# Editing a nanobody against a RelE/ParE family toxin

The surface this nanobody covers combines a strand with an exposed backbone edge and neighbouring helices whose hydrophobic side chains lie beside a few charges. It belongs to a type II toxin-antitoxin system RelE/ParE family toxin from Planomonospora. All structures and binding effects here come from computation, with nothing measured.

Target: MARYTVFLDHEAALAASAMPDRVLKEIVSVLGTLAEDPYPGSDMLDPEGPQTERLVVGESVVMTLVINESAHEINVLGVIWTG

Starting nanobody: EVQLVESGGGVVQPGGSLRLSCVASRITSSLDLMAWYRQTPGNQRDWLATILDGIFVIYADSVKGRFTVSRDNAKNTVYLQMNSLRPEDTALYYCRDLQDGYWGQGTLVTVSS

Computed backbone of the complex, before any changes:
Amino acid sequence: MARYTVFLDHEAALAASAMPDRVLKEIVSVLGTLAEDPYPGSDMLDPEGPQTERLVVGESVVMTLVINESAHEINVLGVIWTG
Amino acid sequence: EVQLVESGGGVVQPGGSLRLSCVASRITSSLDLMAWYRQTPGNQRDWLATILDGIFVIYADSVKGRFTVSRDNAKNTVYLQMNSLRPEDTALYYCRDLQDGYWGQGTLVTVSS
Repeated sequence: MARYTVFLDHEAALAASAMPDRVLKEIVSVLGTLAEDPYPGSDMLDPEGPQTERLVVGESVVMTLVINESAHEINVLGVIWTG
Repeated sequence: EVQLVESGGGVVQPGGSLRLSCVASRITSSLDLMAWYRQTPGNQRDWLATILDGIFVIYADSVKGRFTVSRDNAKNTVYLQMNSLRPEDTALYYCRDLQDGYWGQGTLVTVSS
């Protein structure tokens, strides 16, 4: 099964550029797992919204994702380092 | 101590292509978690892409469809293939070993007519 291709939106990429190495490692590790199947490891961003909009709460980060099923892509819209 | 050496930079016209290489010197890095960054004068280094375990790649949206990262295990090298280059891609390009925090010295890419 092919993994999803993962892209960081401009705002998310700016955030990633400024993060400590340990936080960036967590981001990459979490996204690597989600790239295999993004639904079990995430929550719907809005229970009344589309299933393809996801929220990921990690140990040090919170990420928002949009899944493009036709392109087999995950787009990371935001990354917040929670400390 | 690991040293990373980037190469492949040069002057290219808009729309052109370049392939950058990042090779680990004397001490073999695992290359399991490698990233590409670029920097223009007066600005911080911008993250472009990260390759995990040689197969999973995450890209900044700004390079989507234009840049591709790969690894050649036999050559202990990570590549950045850059296509459809634009003047705004002009920068000093760095590879980084995110596992151990090492940086390369950079290779200059200039996109100009």

Numbering runs sequentially along each chain, with no antibody scheme. Edits always refer to the binder.

Initially, the binder's CDR2 covers target Val6, Val28 and Leu31, while binder Tyr59 and Asp61 form backbone hydrogen bonds with the strand. Framework Trp47 lies against target Leu8, Ala13 and Ser17, and CDR3 reaches target Asp21, Leu24 and Lys25.

## Round 1: L33A/I55V/I58T

L33A/I55V/I58T is predicted to destabilize the complex severely, so the starting design remains the running best. Beforehand, CDR1 Leu33 contacts target Lys25 and Val28. In CDR2, Ile55 grazes target Arg3, and Ile58 rests on Val6, Val28 and Leu31. The variant cannot be placed reliably. Lost hydrophobic surface is a plausible cause, but no single edit can be blamed.

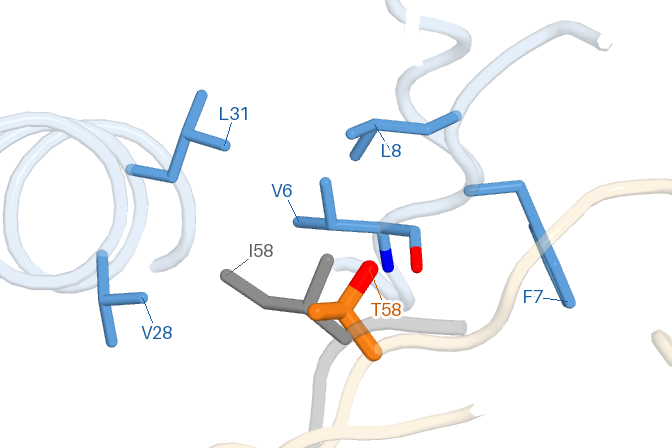
I58T, overlaid on the earlier pose near target Val6, Val28 and Leu31, with the old side chain gray, the new one orange and target residues blue. These views use one predicted model apiece and draw its polar contacts as dashes; only those that persist from model to model count as bonds in the text.

## Round 2: I58V

I58V is predicted to bind far better and becomes the running best. Valine keeps target Val6 and Leu31 but gives up Val28, which binder Phe56 picks up. Binder Trp47 gains target Ala16 and binder Leu98 gains Asp21, although binder Gln99 loses its hydrogen bond to Lys25. Perhaps isoleucine's shape fits awkwardly here, and trimming it lets the neighbours settle.

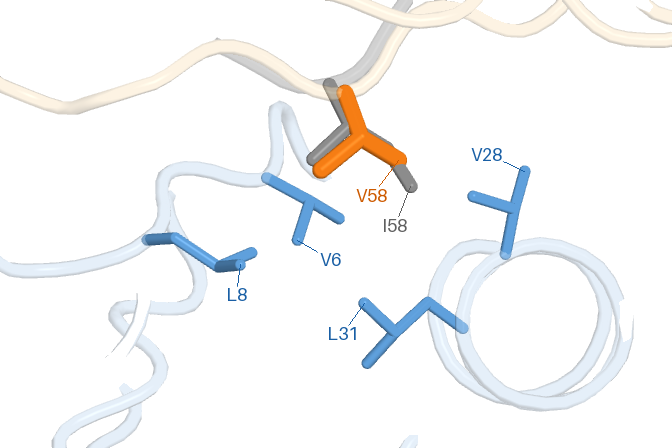
I58V beside target Val6, Leu8, Val28 and Leu31.

## Round 3: G101N

With G101N in CDR3, the design ranks much worse. Both glycine and asparagine only brush target Asp21, and binder Leu98 loses its contact with that residue. The loop may be disturbed, but these contacts hardly explain so large a drop.

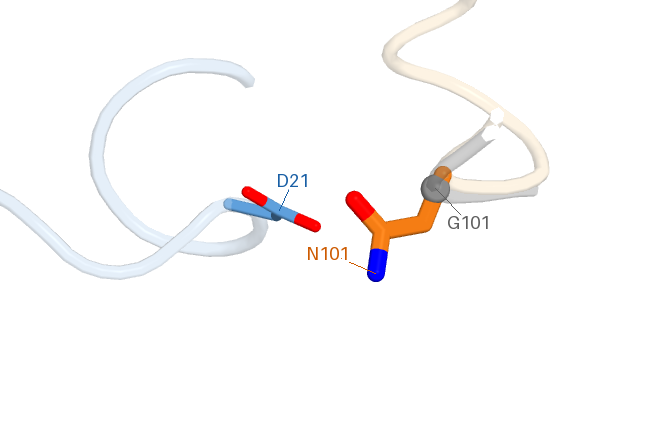
G101N near target Asp21.

## Round 4: F56L

F56L is predicted to weaken binding sharply. The CDR2 phenylalanine spans target Val6, Val28, Leu31, Gly32 and Ala35, whereas the leucine variant has no dependable pose. Small residues such as glycine and alanine leave a shallow surface on a helix, which a broad ring probably covers better than leucine can.

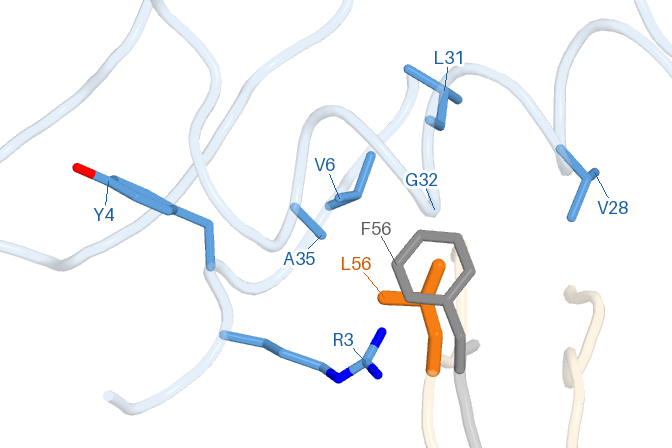
F56L with target Val6, Val28, Leu31, Gly32 and Ala35.

## Round 5: L98R

L98R is far inferior by the score. The CDR3 leucine lies against target Asp21 and Leu24. Arginine instead forms a salt bridge with Asp21 and hydrogen bonds to the backbone of Ser17 and Met19, in a different binding pose. These polar contacts apparently cannot replace the original fit.

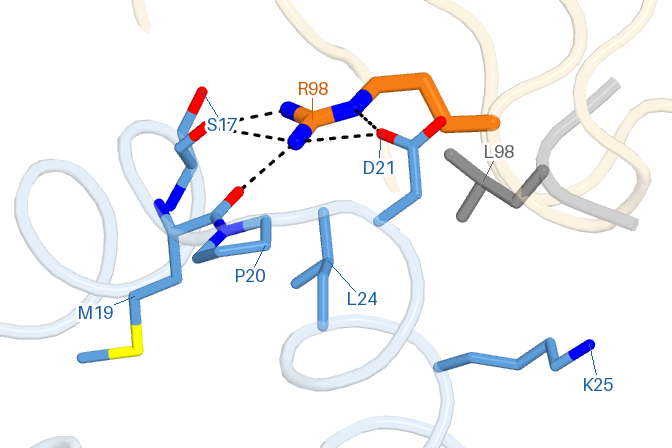
L98R among target Ser17, Met19, Asp21 and Leu24.

## Round 6: L98Y

L98Y also ranks far worse. Tyrosine keeps target Asp21 and Leu24 and adds Lys25, but binder Trp47 loses target Ala16. Together with arginine, this suggests that the site prefers a compact aliphatic side chain to a larger one with a polar tip.

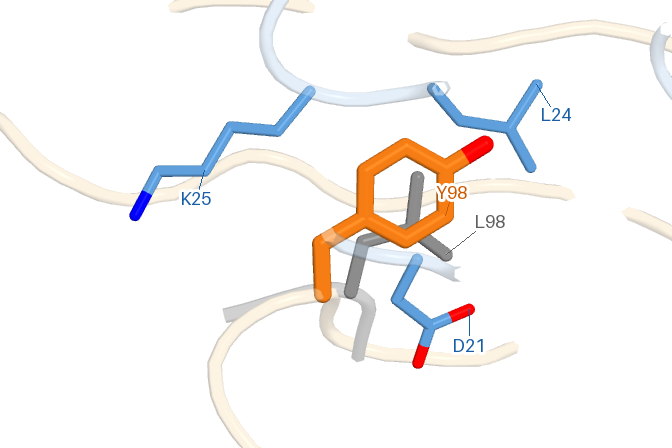
L98Y against target Asp21, Leu24 and Lys25.

## Round 7: R96A

R96A leaves predicted binding essentially unchanged and is not kept. Alanine drops the CDR3 arginine's salt bridge and packing with target Asp21, while binder Leu33 regains target Val28. The bridge may be worth little, as is common when water competes for both charges.

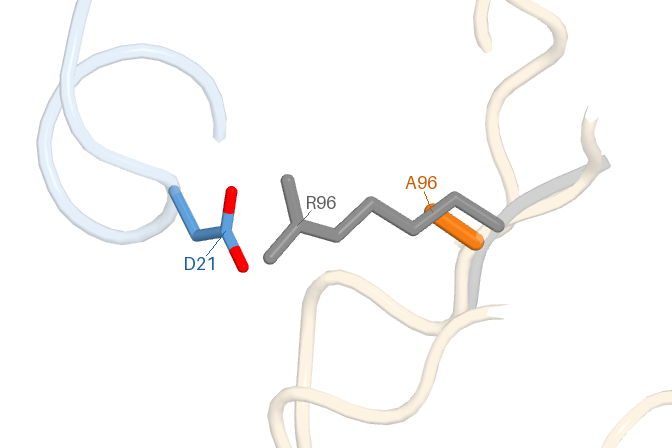
R96A opposite target Asp21.

## Round 8: Q99D

Q99D is predicted to strengthen binding and joins I58V in the running best. The CDR3 glutamine scarcely reaches target Lys25, while aspartate forms a salt bridge with it. Binder Leu33 also contacts target Val28. Charge complementarity is the likely benefit, since a carboxylate now faces the lysine's positive tip.

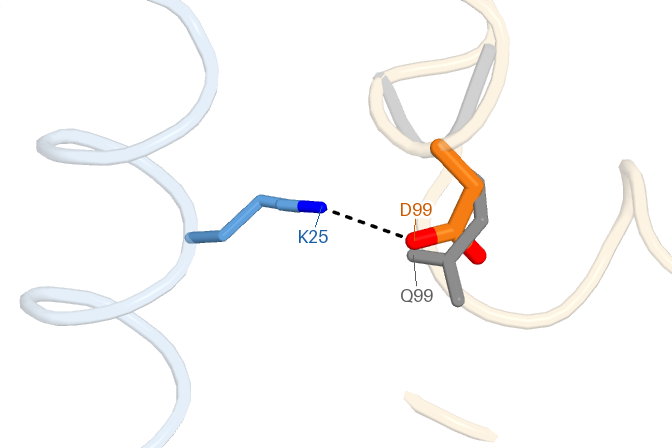
Q99D facing target Lys25.

## Round 9: L52D

L52D ranks about level, so the running best stands. The CDR2 leucine touches target Val28, aspartate finds no lasting partner, and binder Leu33 loses Val28 as well. Position 52 seems peripheral enough to tolerate a charge.

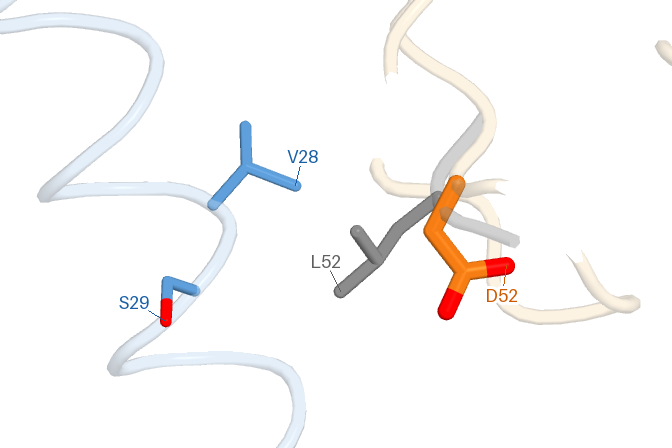
L52D near target Val28 and Ser29.

## Round 10: L31G/L52D/V57T

The combination L31G/L52D/V57T makes no real difference by the score and is set aside. Binder position 31, in CDR1, has no persistent target contact either way, and CDR2 position 57 still just skims target Val6. Binder positions 52 and 33 again lose target Val28, while binder Val58 trades target Leu31 for Val28. The edited side chains probably contribute little.

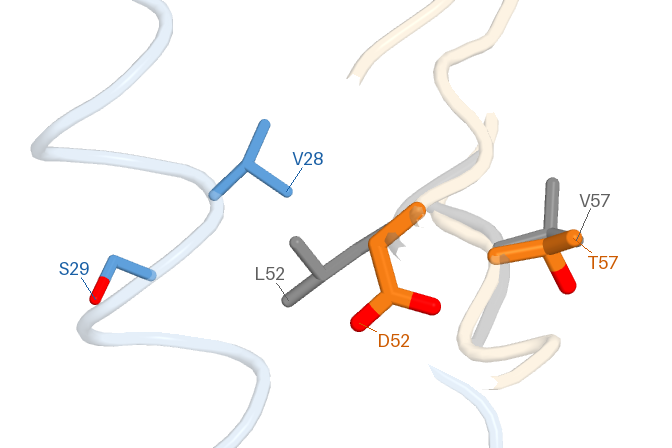
L52D and V57T, with target Val28 and Ser29.

## Round 11: R96N

Predicted binding holds steady with R96N, which is not carried forward. Asparagine swaps the salt bridge to target Asp21 for a glancing contact, and binder Leu98 loses a contact with target Lys25. Like alanine, it suggests that this bridge is dispensable.

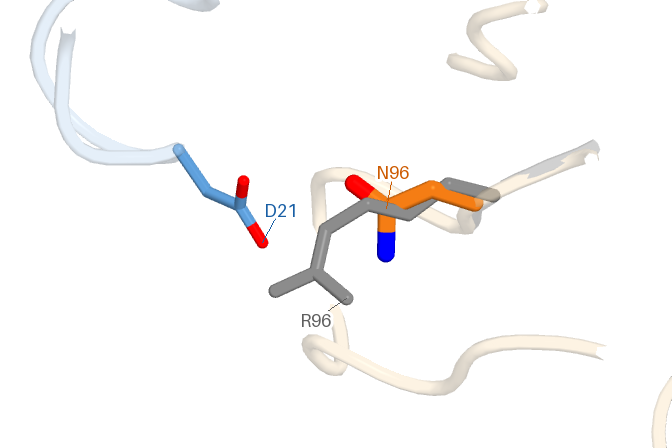
R96N near target Asp21.

## Round 12: T50S/I55T/G101H

T50S/I55T/G101H ranks about the same, leaving the running best in place. In CDR2, Ser50 keeps threonine's contact with target Val28, and Thr55 gains a hydrogen bond to target Arg3. Binder His101 now leans on target Asp21 and hydrogen bonds to it. Binder Leu52 loses Val28, and binder Val58 switches from target Leu31 to Val28.

The new hydrogen bonds bring no net predicted gain, though opposing effects could cancel. Position 101 evidently need not be glycine, at least alongside these edits.

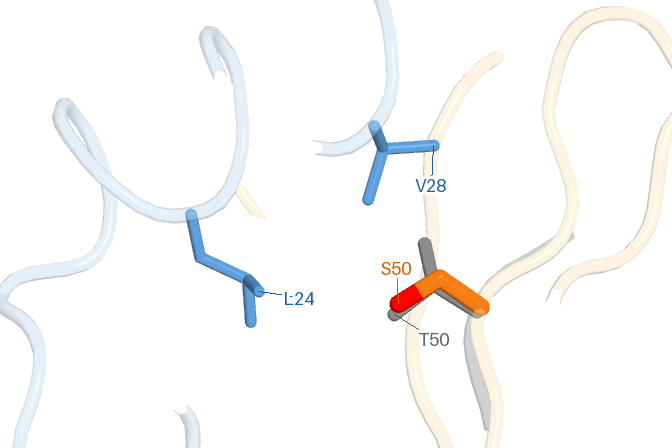
T50S beside target Leu24 and Val28.

## Round 13: D99E

D99E is predicted to bind about equally well, so aspartate stays. Glutamate preserves the salt bridge to target Lys25 and also lies along that side chain, while binder Leu98 loses touch with it. The negative charge seems to matter more than the length.

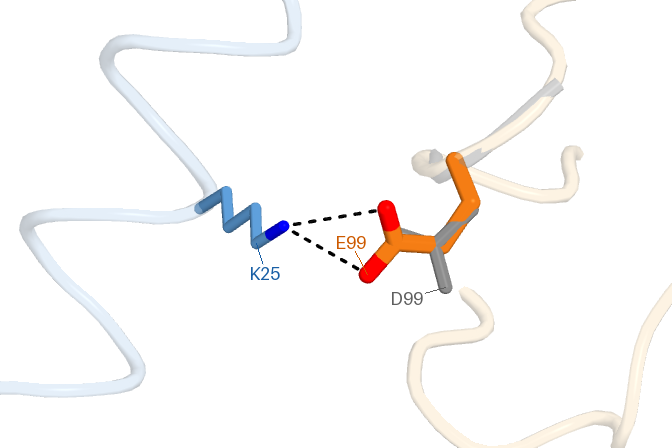
D99E facing target Lys25.

## Round 14: I55L

I55L has no appreciable effect on the ranking and is dropped. Both isomers make only marginal contact with target Arg3, so their branching probably matters little.

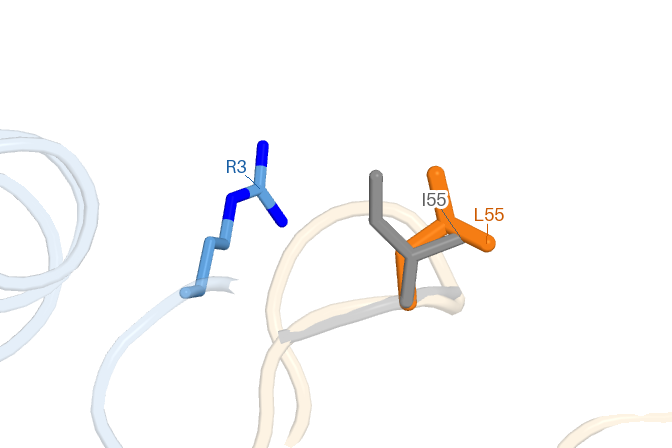
I55L near target Arg3.

## Round 15: L33Y/L52D/V58L

L33Y/L52D/V58L is predicted to stabilize the complex, and all three edits enter the running best. Binder Tyr33 retains target Lys25 and Val28, while Asp52 only grazes Val28. Binder Leu58 adds target Leu8 and Val28 to valine's Val6 and Leu31, although binder Tyr59 loses its backbone hydrogen bond with Val6.

Leucine branches farther from the backbone than isoleucine and may fill this hydrophobic patch more comfortably. L52D alone is neutral, which points toward Tyr33, Leu58 or the combination, but neither edit is isolated.

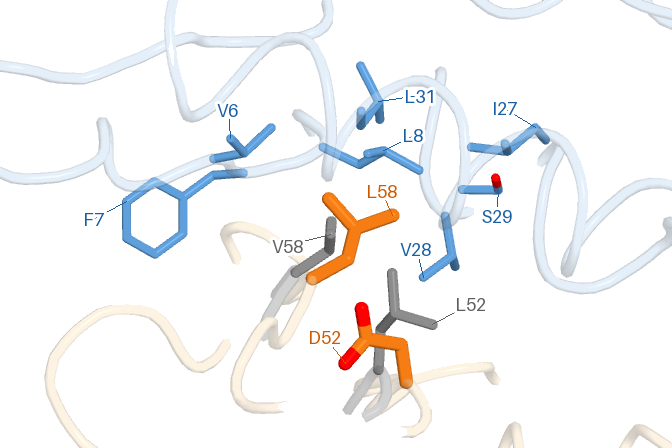
V58L and L52D, with target Val6, Leu8, Val28 and Leu31.

## Round 16: F56L/L58N/Y59H

F56L/L58N/Y59H is predicted to bind much worse. The pose shifts, and binder residues 56 and 58 leave the hydrophobic patch for target Phe7, with Leu56 forming a backbone hydrogen bond to Val6. Binder His59 contacts and hydrogen bonds to target His10, abandoning tyrosine's contact with Phe7 and backbone bond with Leu8. Binder Asp61 loses target Leu8 and Asp9, and binder Trp47 trades Ala13 for Val28.

F56L is already damaging alone in round 4, so the cost of the other edits is uncertain.

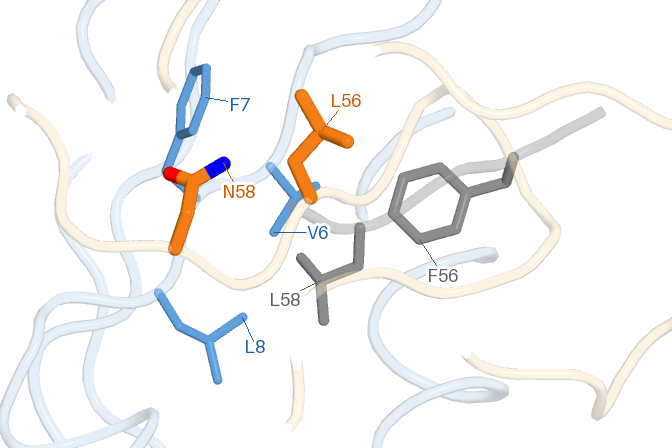
F56L and L58N near target Val6, Phe7 and Leu8, with the old binder overlaid on the new pose.

## Round 17: Y33E/L58Y/R96K

By the score, Y33E/L58Y/R96K is greatly inferior. Binder Glu33 keeps target Lys25 but loses Val28, and Lys96 preserves the salt bridge to target Asp21. Binder Tyr58 gives up target Leu8, reaches Gly32 and hydrogen bonds to Arg3. Meanwhile binder Phe56 loses target Val6 and Val28, and Trp47 loses Leu24.

Tyr58 may crowd Phe56, and glutamate may suit the Val28 surface poorly. Earlier tolerance at position 96 makes lysine the least likely cause.

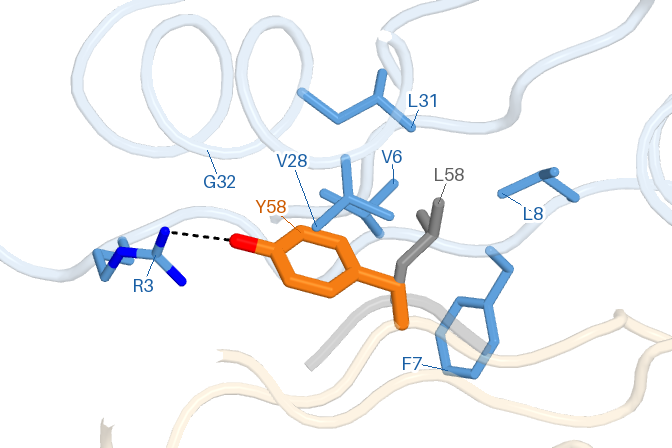
L58Y among target Arg3, Val6, Val28, Leu31 and Gly32.

## The final design

The overall best comes from round 15 and carries L33Y/L52D/I58L/Q99D relative to the start. It ranks far better than the starting design, with a confidently predicted interface.

Final nanobody: EVQLVESGGGVVQPGGSLRLSCVASRITSSLDYMAWYRQTPGNQRDWLATIDDGIFVLYADSVKGRFTVSRDNAKNTVYLQMNSLRPEDTALYYCRDLDDGYWGQGTLVTVSS

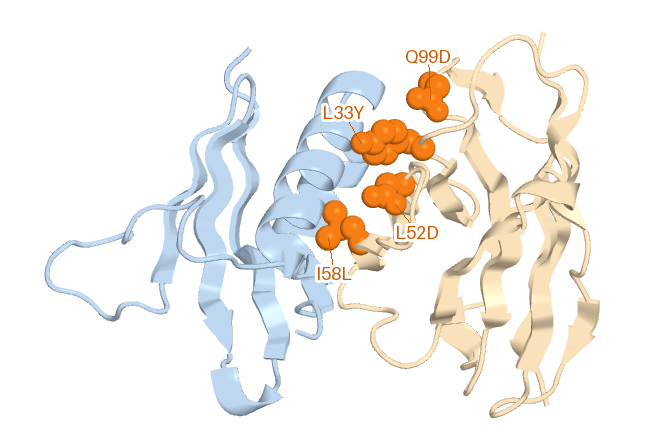
The final complex, with the target pale blue, the binder pale orange and side chains that differ from the start as orange spheres.

## What this target wants from a binder

The predictions favor hydrophobic coverage of target Val6, Val28 and Leu31, with phenylalanine at binder position 56 and valine or leucine at 58. On the CDR3 side, they favor leucine at 98 against target Leu24 and an acid at 99 facing Lys25. Tyrosine or leucine at binder position 33 covers Lys25 and Val28.

Binder Trp47, Tyr59, Asp61 and Lys64, which forms a salt bridge with target Glu73, complete the modelled interface, though none is tested individually. Binder positions 52, 55 and 96 tolerate the single substitutions tried.

The predictions argue against leucine at 56, arginine or tyrosine at 98, and asparagine at 101. Polar or aromatic residues at 58 are suspect too, although they appear only in combinations. Extra hydrogen bonds give little predicted return when the hydrophobic fit is disturbed.